The starting design was a 72-residue minibinder directed at a putative pre-16S rRNA nuclease from Nitrosomonadales.

Target sequence: MFDMAPSSNIRPNTNVIAFDFGEKKIGVAIGNSITKTAHPLETIRKVKKSERIEIIENLLNEWEPGIVVVGLPLNEDGTESRLTLLAQNFAKKIKNRFQVPIVMVDERYTSVEAKILLNENVKSIKKGNQVIDQVAAQIILGSYFDRS

Starting binder sequence: PEPSEEDEEEERRYRRRIRYLFFLLIDLIRALARRLRRGELDPDEIEIFGNAIFEALEELFEAIERLARSAQ

The two are predicted to dock like this:
Amino acid sequence: MFDMAPSSNIRPNTNVIAFDFGEKKIGVAIGNSITKTAHPLETIRKVKKSERIEIIENLLNEWEPGIVVVGLPLNEDGTESRLTLLAQNFAKKIKNRFQVPIVMVDERYTSVEAKILLNENVKSIKKGNQVIDQVAAQIILGSYFDRS
Amino acid sequence: PEPSEEDEEEERRYRRRIRYLFFLLIDLIRALARRLRRGELDPDEIEIFGNAIFEALEELFEAIERLARSAQ
Repeated sequence: MFDMAPSSNIRPNTNVIAFDFGEKKIGVAIGNSITKTAHPLETIRKVKKSERIEIIENLLNEWEPGIVVVGLPLNEDGTESRLTLLAQNFAKKIKNRFQVPIVMVDERYTSVEAKILLNENVKSIKKGNQVIDQVAAQIILGSYFDRS
Repeated sequence: PEPSEEDEEEERRYRRRIRYLFFLLIDLIRALARRLRRGELDPDEIEIFGNAIFEALEELFEAIERLARSAQ
């Protein structure tokens, strides 16, 4: 008989990380699929690709998310923009490098609850723009949980 | 022995992790309490919530311990 440490299978599968991709800043949120709750985590401000991917690697190693969510920034009419293509390439790079499932969430269809949350954070914000990016990622993750 | 920028970033990371794990524990406990109050919790769900709470507690104490080491 060997001593089975408590299985950690639930921990890696229940964490979810969401990214709000931008060329200069990437908002990050963390959540849990059991509670379907989302929280802002940080903003990645590094523009150099090697530094950016290193930060993402550290996040994925730390949290071991069962799935990664990336916002899909479409134009209002549903057509793709240059930013859309960059976000898709960002998601593909993460999937290929880290072998983690990826879901893209259309940012145009935020819920009423998510818009209320954003408005409440804007009213109470005394900090800089980093909070806004993290909240955007939080909204994206909340949208994912609403649809799953 | 002055902390490097790498040590300060590591400390900030553990502090963020501790804060999130604390919120996650609160969320899990509140969700469990709601289900118990409504009579909506079966044995499988009790195991899922219990495992999640146990794992979050382990991660929290590990993060606290690592933060204490990085501060020395």

All structures and contacts here were computed, and each effect reflects how a structure prediction model scored the interface, with nothing measured experimentally.

The binder met the target mainly through helix 1. Its R16 and R17 formed salt bridges with target E42 and E62, respectively, while its Y20 lay against target I30, H39 and W63. Farther along, binder F23 touched target H39, L24 touched target N32, and L28 touched target T35. Binder D27 sat against target T35 and T37 and hydrogen-bonded to target T37 and H39. On helix 2, F49 rested on the target's loop residue I34, and E55 and E59 paired with target R11.

## Step 1: R16Q/Y20F

With R16Q/Y20F, the design was predicted to bind more weakly than the start. Binder R16 had been paired with target E42, and binder Y20 had covered target I30, H39 and W63. The mutations removed a charge and a hydroxyl from helix 1, and the variant could not be placed reliably on the target. Since they came together, neither could be blamed individually. The start remained the running best.

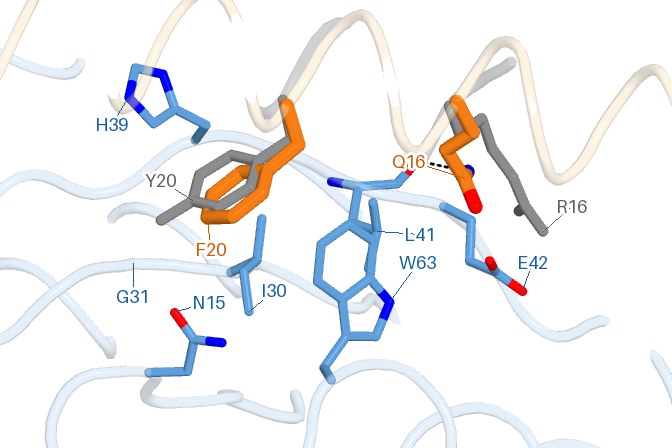
Binder mutations R16Q/Y20F with target I30, H39, E42 and W63, showing old side chains in gray, new ones in orange and target residues in blue. Only one of the repeated predictions is pictured each time, with dashes for its possible hydrogen bonds; the discussion ignores those that don't recur across predictions.

## Step 2: R13M/L28V

R13M/L28V was inferior to the running best by the score. On helix 1, R13 had only grazed target N58 and E62, whereas L28 had leaned on target T35. No dependable binding arrangement emerged for the variant. Methionine gives up a positive charge near a glutamate, and valine is shorter and less suited to a helix than leucine, so either could have contributed. The pair was dropped.

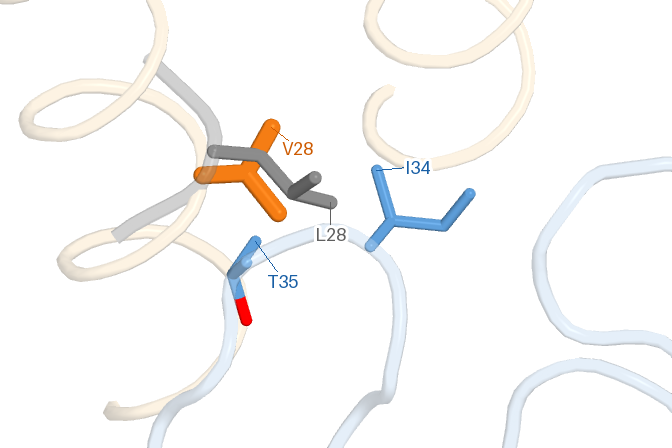
Binder mutation L28V beside target I34 and T35.

## Step 3: E58Q

E58Q left the score essentially unchanged. Neither glutamate nor glutamine at this helix 2 position made lasting contact with the target, so its charge seemed to matter little. The mutation was not kept.

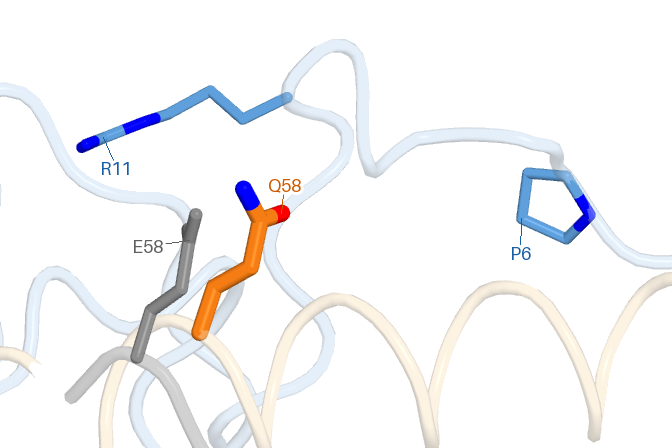
Binder mutation E58Q with target P6 and R11.

## Step 4: R13W

R13W was predicted to weaken binding. The binder's arginine had made only glancing contact with target N58 and E62, yet with tryptophan the model could not settle on a placement. A flexible, positive side chain may suit this polar, acidic edge of the target better than a bulky neutral ring, which would also fit the earlier variant carrying methionine here. R13 stayed.

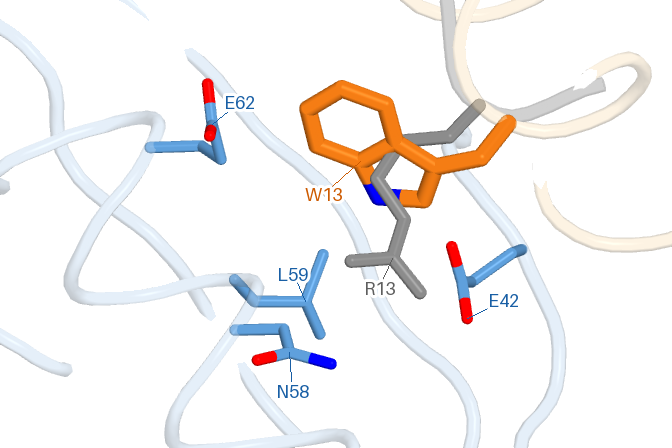
Binder mutation R13W near target E42, N58, L59 and E62.

## Step 5: A33G/E59K

The A33G/E59K variant was superior by the score and became the running best. Binder position 33, on helix 1, was out of contact as either alanine or glycine. On helix 2, E59 had formed a salt bridge with target R11, whereas K59 found no regular partner. Binder E55 also let go of target R11 and hydrogen-bonded to target N13 instead.

The original salt bridges to target R11 were apparently dispensable. The new hydrogen bond may have helped, but the gain could not be assigned to either mutation alone.

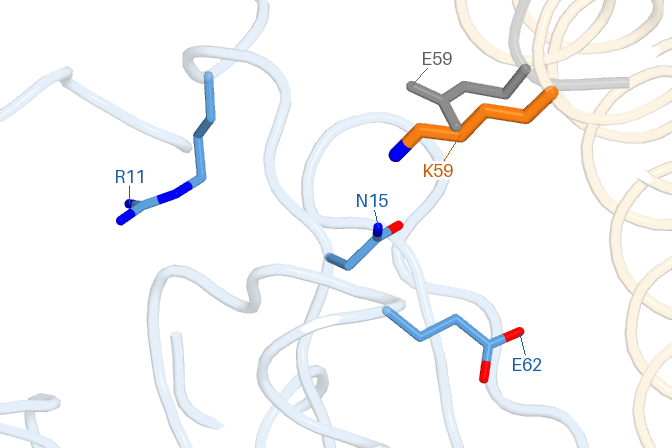
Binder mutation E59K with target R11, N15 and E62.

## Step 6: L28R

L28R was predicted to bind far more weakly. In the running best, this helix 1 leucine nestled against target I34 and T35, and with arginine there was no longer a trustworthy model of the complex. Those target side chains offer a small, largely nonpolar surface with no acid to pair with, so the likely problem was a long, charged side chain in a place suited to hydrophobic contact. The leucine was retained.

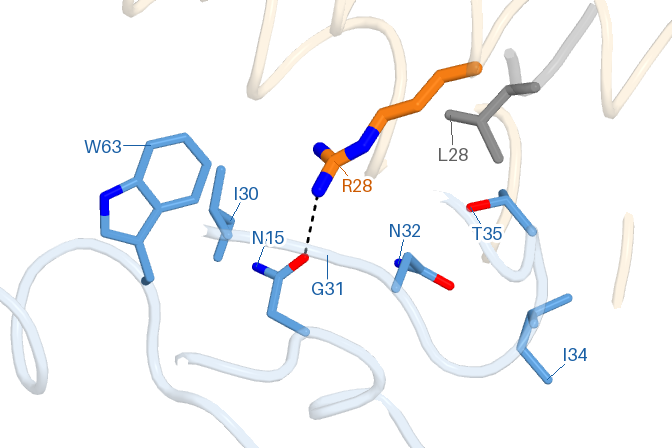
Binder mutation L28R among target residues including N32, I34 and T35.

## Step 7: F49L/A52L

By the score, F49L/A52L was inferior and was set aside. On helix 2, F49 had contacted target I34 and A52 had contacted target N13. L49 lost touch with the target, while the larger L52 reached target I10, R11 and I34. The binder moved, its L28 and I48 came away from target I34, and its E55 lost the hydrogen bond to target N13.

The new contacts at position 52 thus came with losses around them. Extra bulk there may have displaced the helix, although the missing ring at position 49 could also have mattered.

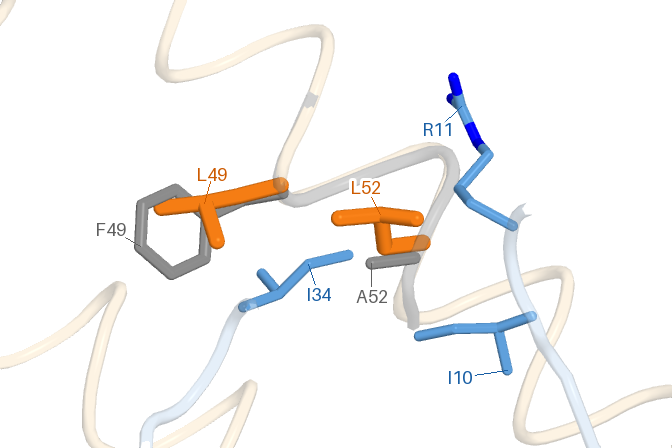
Binder mutations F49L/A52L with target I10, R11 and I34, with the old binder superimposed on the new pose.

## Step 8: D27E

D27E was predicted to bind more tightly and was carried forward. The aspartate on helix 1 had touched target T35 and T37 and hydrogen-bonded to target T37 and H39. Glutamate kept the contacts with the threonines, but the hydrogen bonds were absent from this model, so the contacts did not explain the improvement. Glutamate preserves the negative charge, reaches farther and is generally more favorable in a helix, any of which might have played a part.

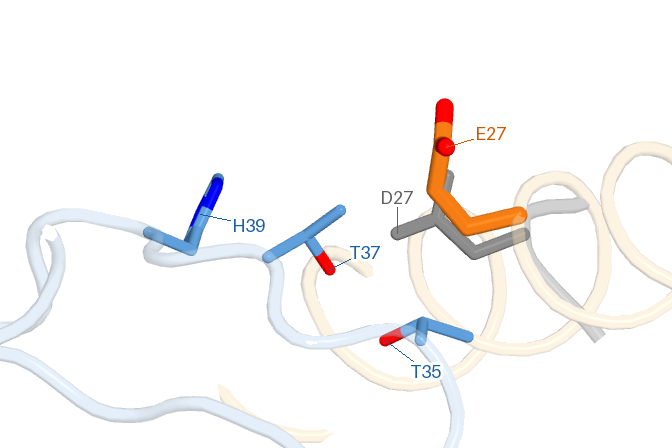
Binder mutation D27E facing target T35, T37 and H39.

## Step 9: F49S/A52Y

F49S/A52Y proved far inferior by the score. Binder F49 had been lying against target I10 and I34, and binder A52 against target N13. The variant's position on the target was too uncertain to read new contacts from. Serine offers little surface to an isoleucine, and tyrosine needs much more room than alanine, so lost contact and crowding were both plausible causes. Neither mutation was adopted.

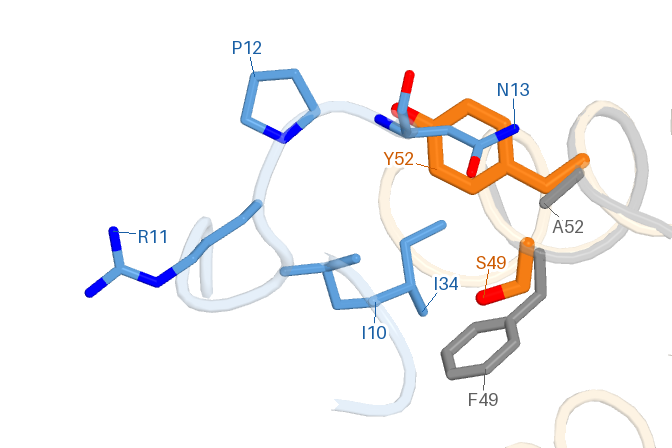
Binder mutations F49S/A52Y with target I10, N13 and I34, with the variant superimposed on the earlier design's pose.

## Step 10: E27K

Predicted binding became much weaker with E27K. The lysine still touched target T35 and T37, as the glutamate had, but the binder settled differently. Its R16 exchanged a salt bridge with target E42 for a hydrogen bond to the backbone of target L41, and its R17 took over the pairing with target E42. Binder L21 met target W63, and binder A52 left target N13.

Lysine cannot accept hydrogen bonds from the nearby target threonine and histidine, which suggested that this site preferred an acid. E27 was kept.

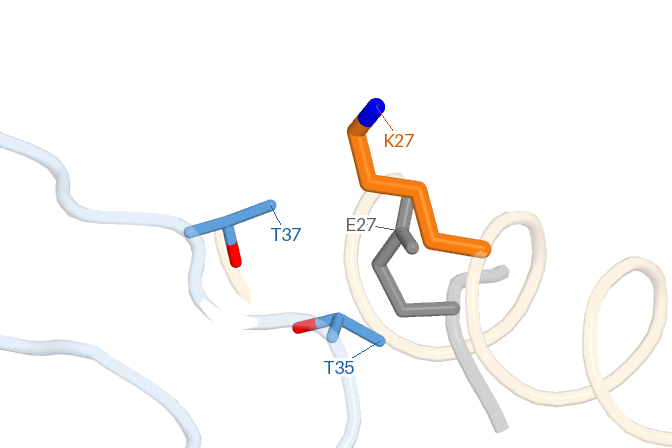
Binder mutation E27K next to target T35 and T37.

## Step 11: Y20W

Y20W was inferior to the running best by the score. Tryptophan kept the tyrosine's contacts with target I30, H39 and W63 and added target G31 and N32. Nearby on helix 1, R16 gained contact with target W63 and a salt bridge to target E62, while R17 lost contact with target W63.

Touching more of the target did not help, and the contacts gave no clear reason. The larger ring may have fitted less well, or the tyrosine hydroxyl may have been useful, an idea also consistent with the earlier phenylalanine variant. Y20 remained.

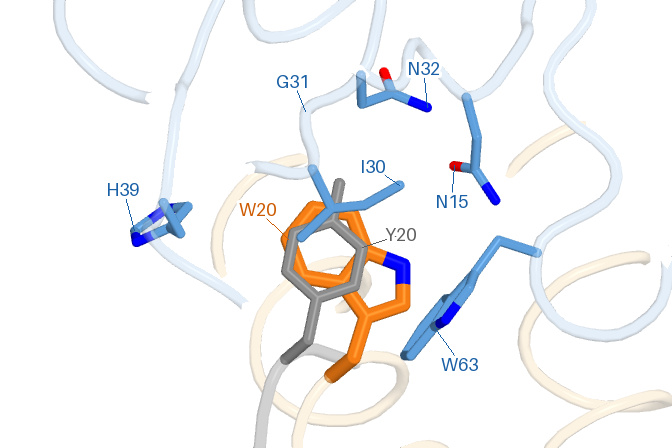
Binder mutation Y20W surrounded by target I30, G31, N32, H39 and W63.

## Step 12: L21Y

With L21Y, the binder was predicted to bind more tightly, giving a new running best. The helix 1 leucine had not consistently reached the target, but tyrosine lay against target W63 and hydrogen-bonded to target N15. As the binder repositioned, its Y20 also hydrogen-bonded to target N15, and its R16 gained a salt bridge with target E62 and contact with target W63. Binder F23 drew away from target H39.

Tyrosine probably suited this spot because it offered both a ring for the tryptophan and a hydroxyl for the asparagine.

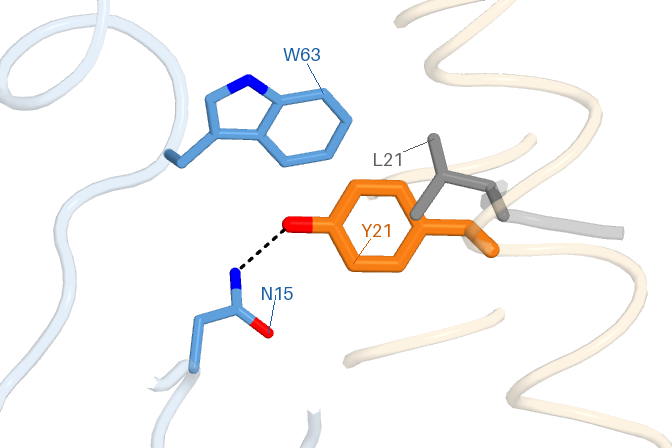
Binder mutation L21Y with target N15 and W63.

## Step 13: A52Q

A52Q was predicted to bind more weakly and was discarded. Alanine had rested on target N13, whereas glutamine touched target T14 and I34 and hydrogen-bonded to target T14 and N32. The binder again changed position. Its F23 met target T37 and H39 and its R16 moved against target E42, but R16 lost its links to target E62 and W63, and binder Y20 lost its hydrogen bond to target N15.

Local gains on helix 2 seemed to have come at the expense of helix 1. Together with the leucine and tyrosine variants, this single mutation suggested that position 52 was best left small.

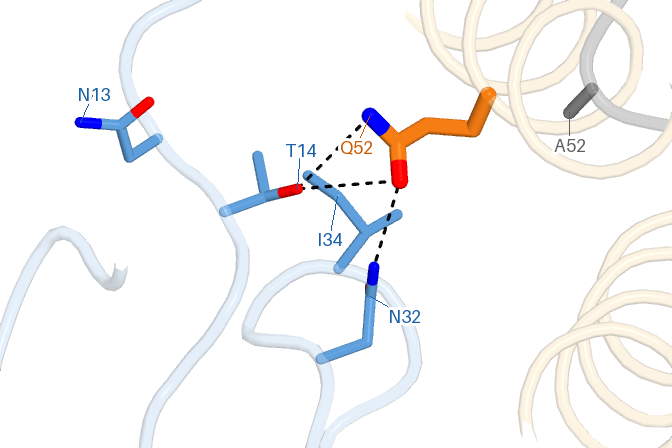
Binder mutation A52Q with target N13, T14, N32 and I34.

## Step 14: R16L

R16L was superior by the score and joined the running best. The arginine had contacted target L41 and W63 and formed salt bridges with target E42 and E62. Leucine kept only the contact with target L41, but binder R13, a helical turn away, took up the salt bridges to both glutamates. Binder Y20 no longer pressed against target N15.

The gain may have come from a division of labor, with a hydrophobic side chain facing the target's leucine and a neighboring arginine supplying the charge.

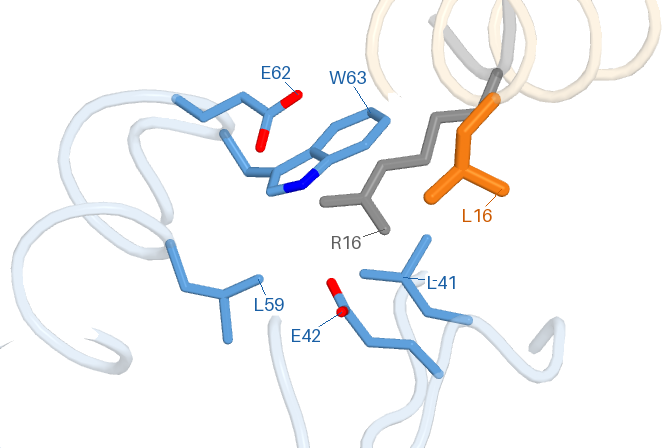
Binder mutation R16L near target L41, E42, E62 and W63.

## Step 15: F23I/F49H

Tighter binding was predicted for F23I/F49H, and both mutations were retained. On helix 1, F23 had by now fallen out of regular contact, and I23 only brushed target H39. On helix 2, H49 lay against target I34 as F49 had, preserving a flat ring with more polar character. These small differences did not account for the gain, and neither mutation was tested separately.

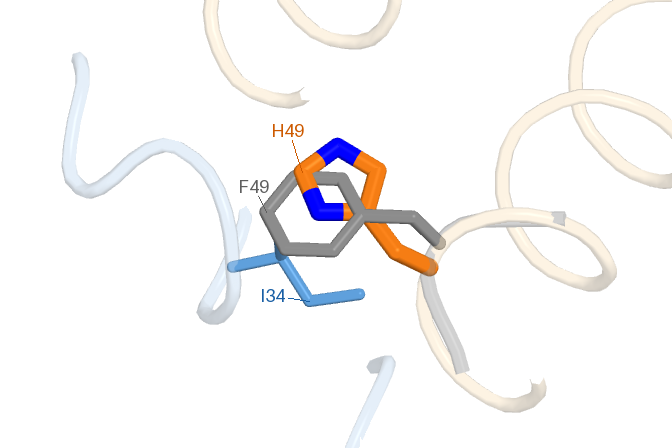
Binder mutation F49H beside target I34.

## Step 16: E27Q

E27Q came out inferior by the score. In the running best, binder E27 now hydrogen-bonded to target T37 and H39. Glutamine kept the bond to target T37 and the contacts with target T35 and T37, but lost the bond to target H39. Binder R12 and R13 also lost their salt bridges to target E42, while binder Y20 regained contact with target N15.

Since glutamine is nearly the same size as glutamate, the result pointed to the carboxylate itself, in agreement with the lysine variant. E27 stayed.

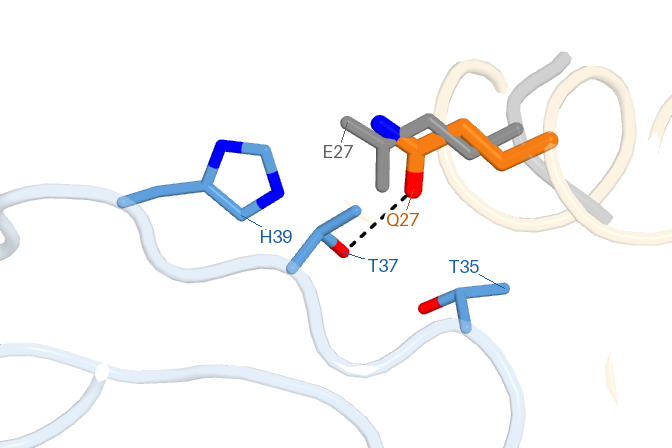
Binder mutation E27Q with target T35, T37 and H39.

## Step 17: I48T

I48T made no appreciable difference to predicted binding. Isoleucine and threonine at this helix 2 position both touched target P12, so a smaller, more polar branched side chain seemed sufficient. The running best kept I48.

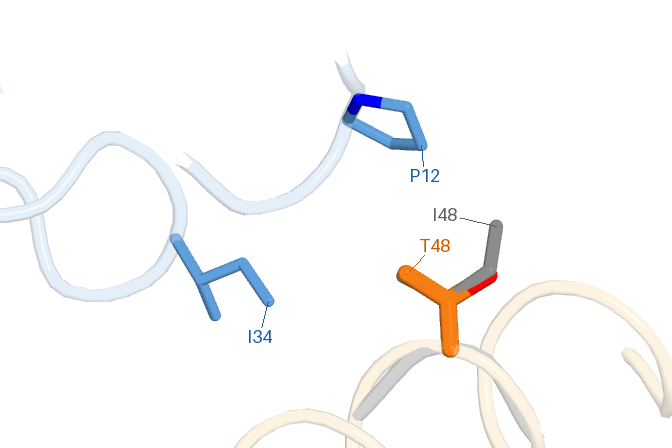
Binder mutation I48T near target P12 and I34.

## Step 18: A31L

A31L scored about level with the running best. The helix 1 alanine had been out of contact, and leucine reached target I34 and T35. Binder L28 already covered those residues, which may explain why the addition brought no clear benefit. It was not carried forward.

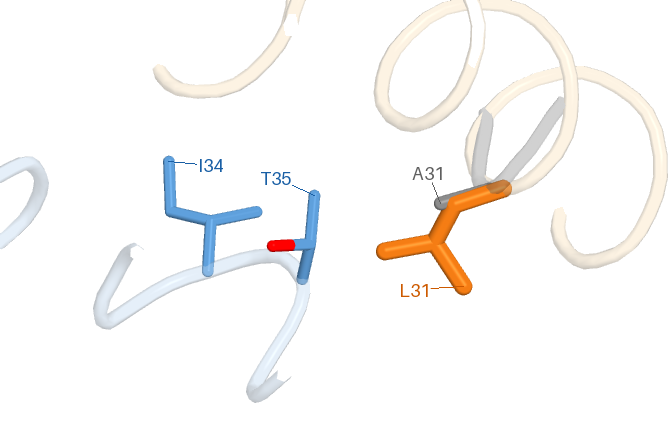
Binder mutation A31L with target I34 and T35.

## Step 19: R37E

Predicted binding was much the same with R37E. This helix 1 position stayed clear of the target with either side chain, which probably explains why reversing its charge mattered so little. R37 was left in place.

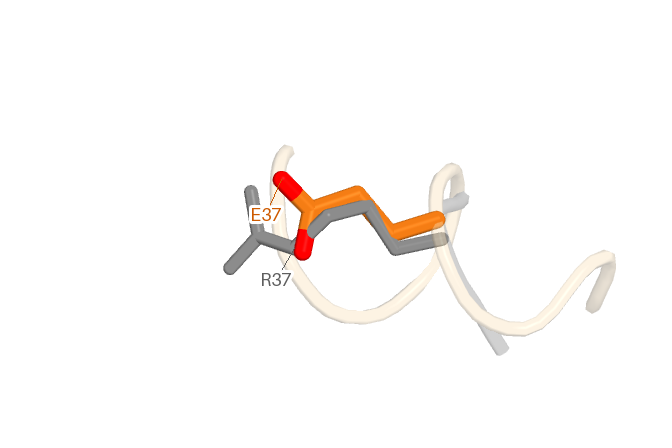
Binder mutation R37E, with no target residue close enough to be drawn.

## The final design

The best design overall came from step 15 and carried R16L/L21Y/F23I/D27E/A33G/F49H/E59K. It was far superior to the start by the score, and its interface was predicted with confidence.

Final binder sequence: PEPSEEDEEEERRYRLRIRYYFILLIELIRALGRRLRRGELDPDEIEIHGNAIFEALEKLFEAIERLARSAQ

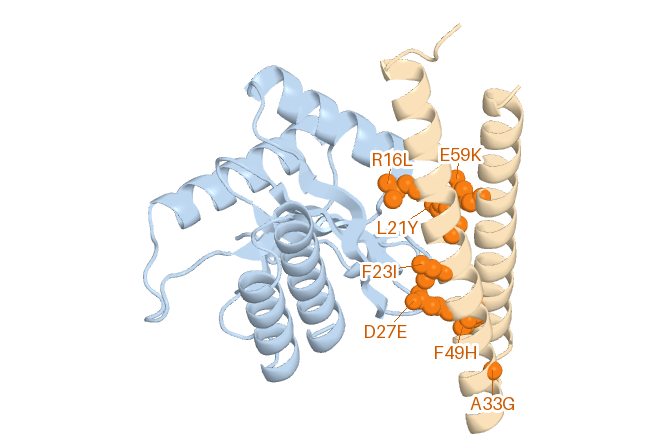
The whole final complex, with the target in pale blue, the binder in pale orange and the side chains that differ from the start as orange spheres.

## What the predictions favored

The predictions favored an interface carried mainly by binder helix 1, with tyrosines at positions 20 and 21. Both contacted target W63 and hydrogen-bonded to target N15, and Y20 also covered target I30, G31 and H39 and bonded to the backbone of target G31. On one side, binder arginines at 12, 13 and 17 served the acidic patch of target E42 and E62, with leucine preferred to arginine at binder position 16. On the other, binder position 27 called for an acid, preferably glutamate, facing target T37 and H39. Binder L24 lay against target N32, and binder L28 supplied hydrophobic contact with target I34 and T35.

Helix 2 did best with modest contacts to the target's loops: a ring at 49 against target I34, alanine at 52 and glutamate at 55 against target N13, and isoleucine or threonine at 48 against target P12. Salt bridges to target R11 appeared unnecessary.

The predictions argued most strongly against a positive charge at binder position 27 or 28, and against combining a small residue at 49 with a bulky one at 52. They also disfavored a neutral amide at 27, tryptophan at 13 or 20, and enlarging 52. Added contacts were not enough in themselves, especially when they came at the cost of those around the central tyrosines.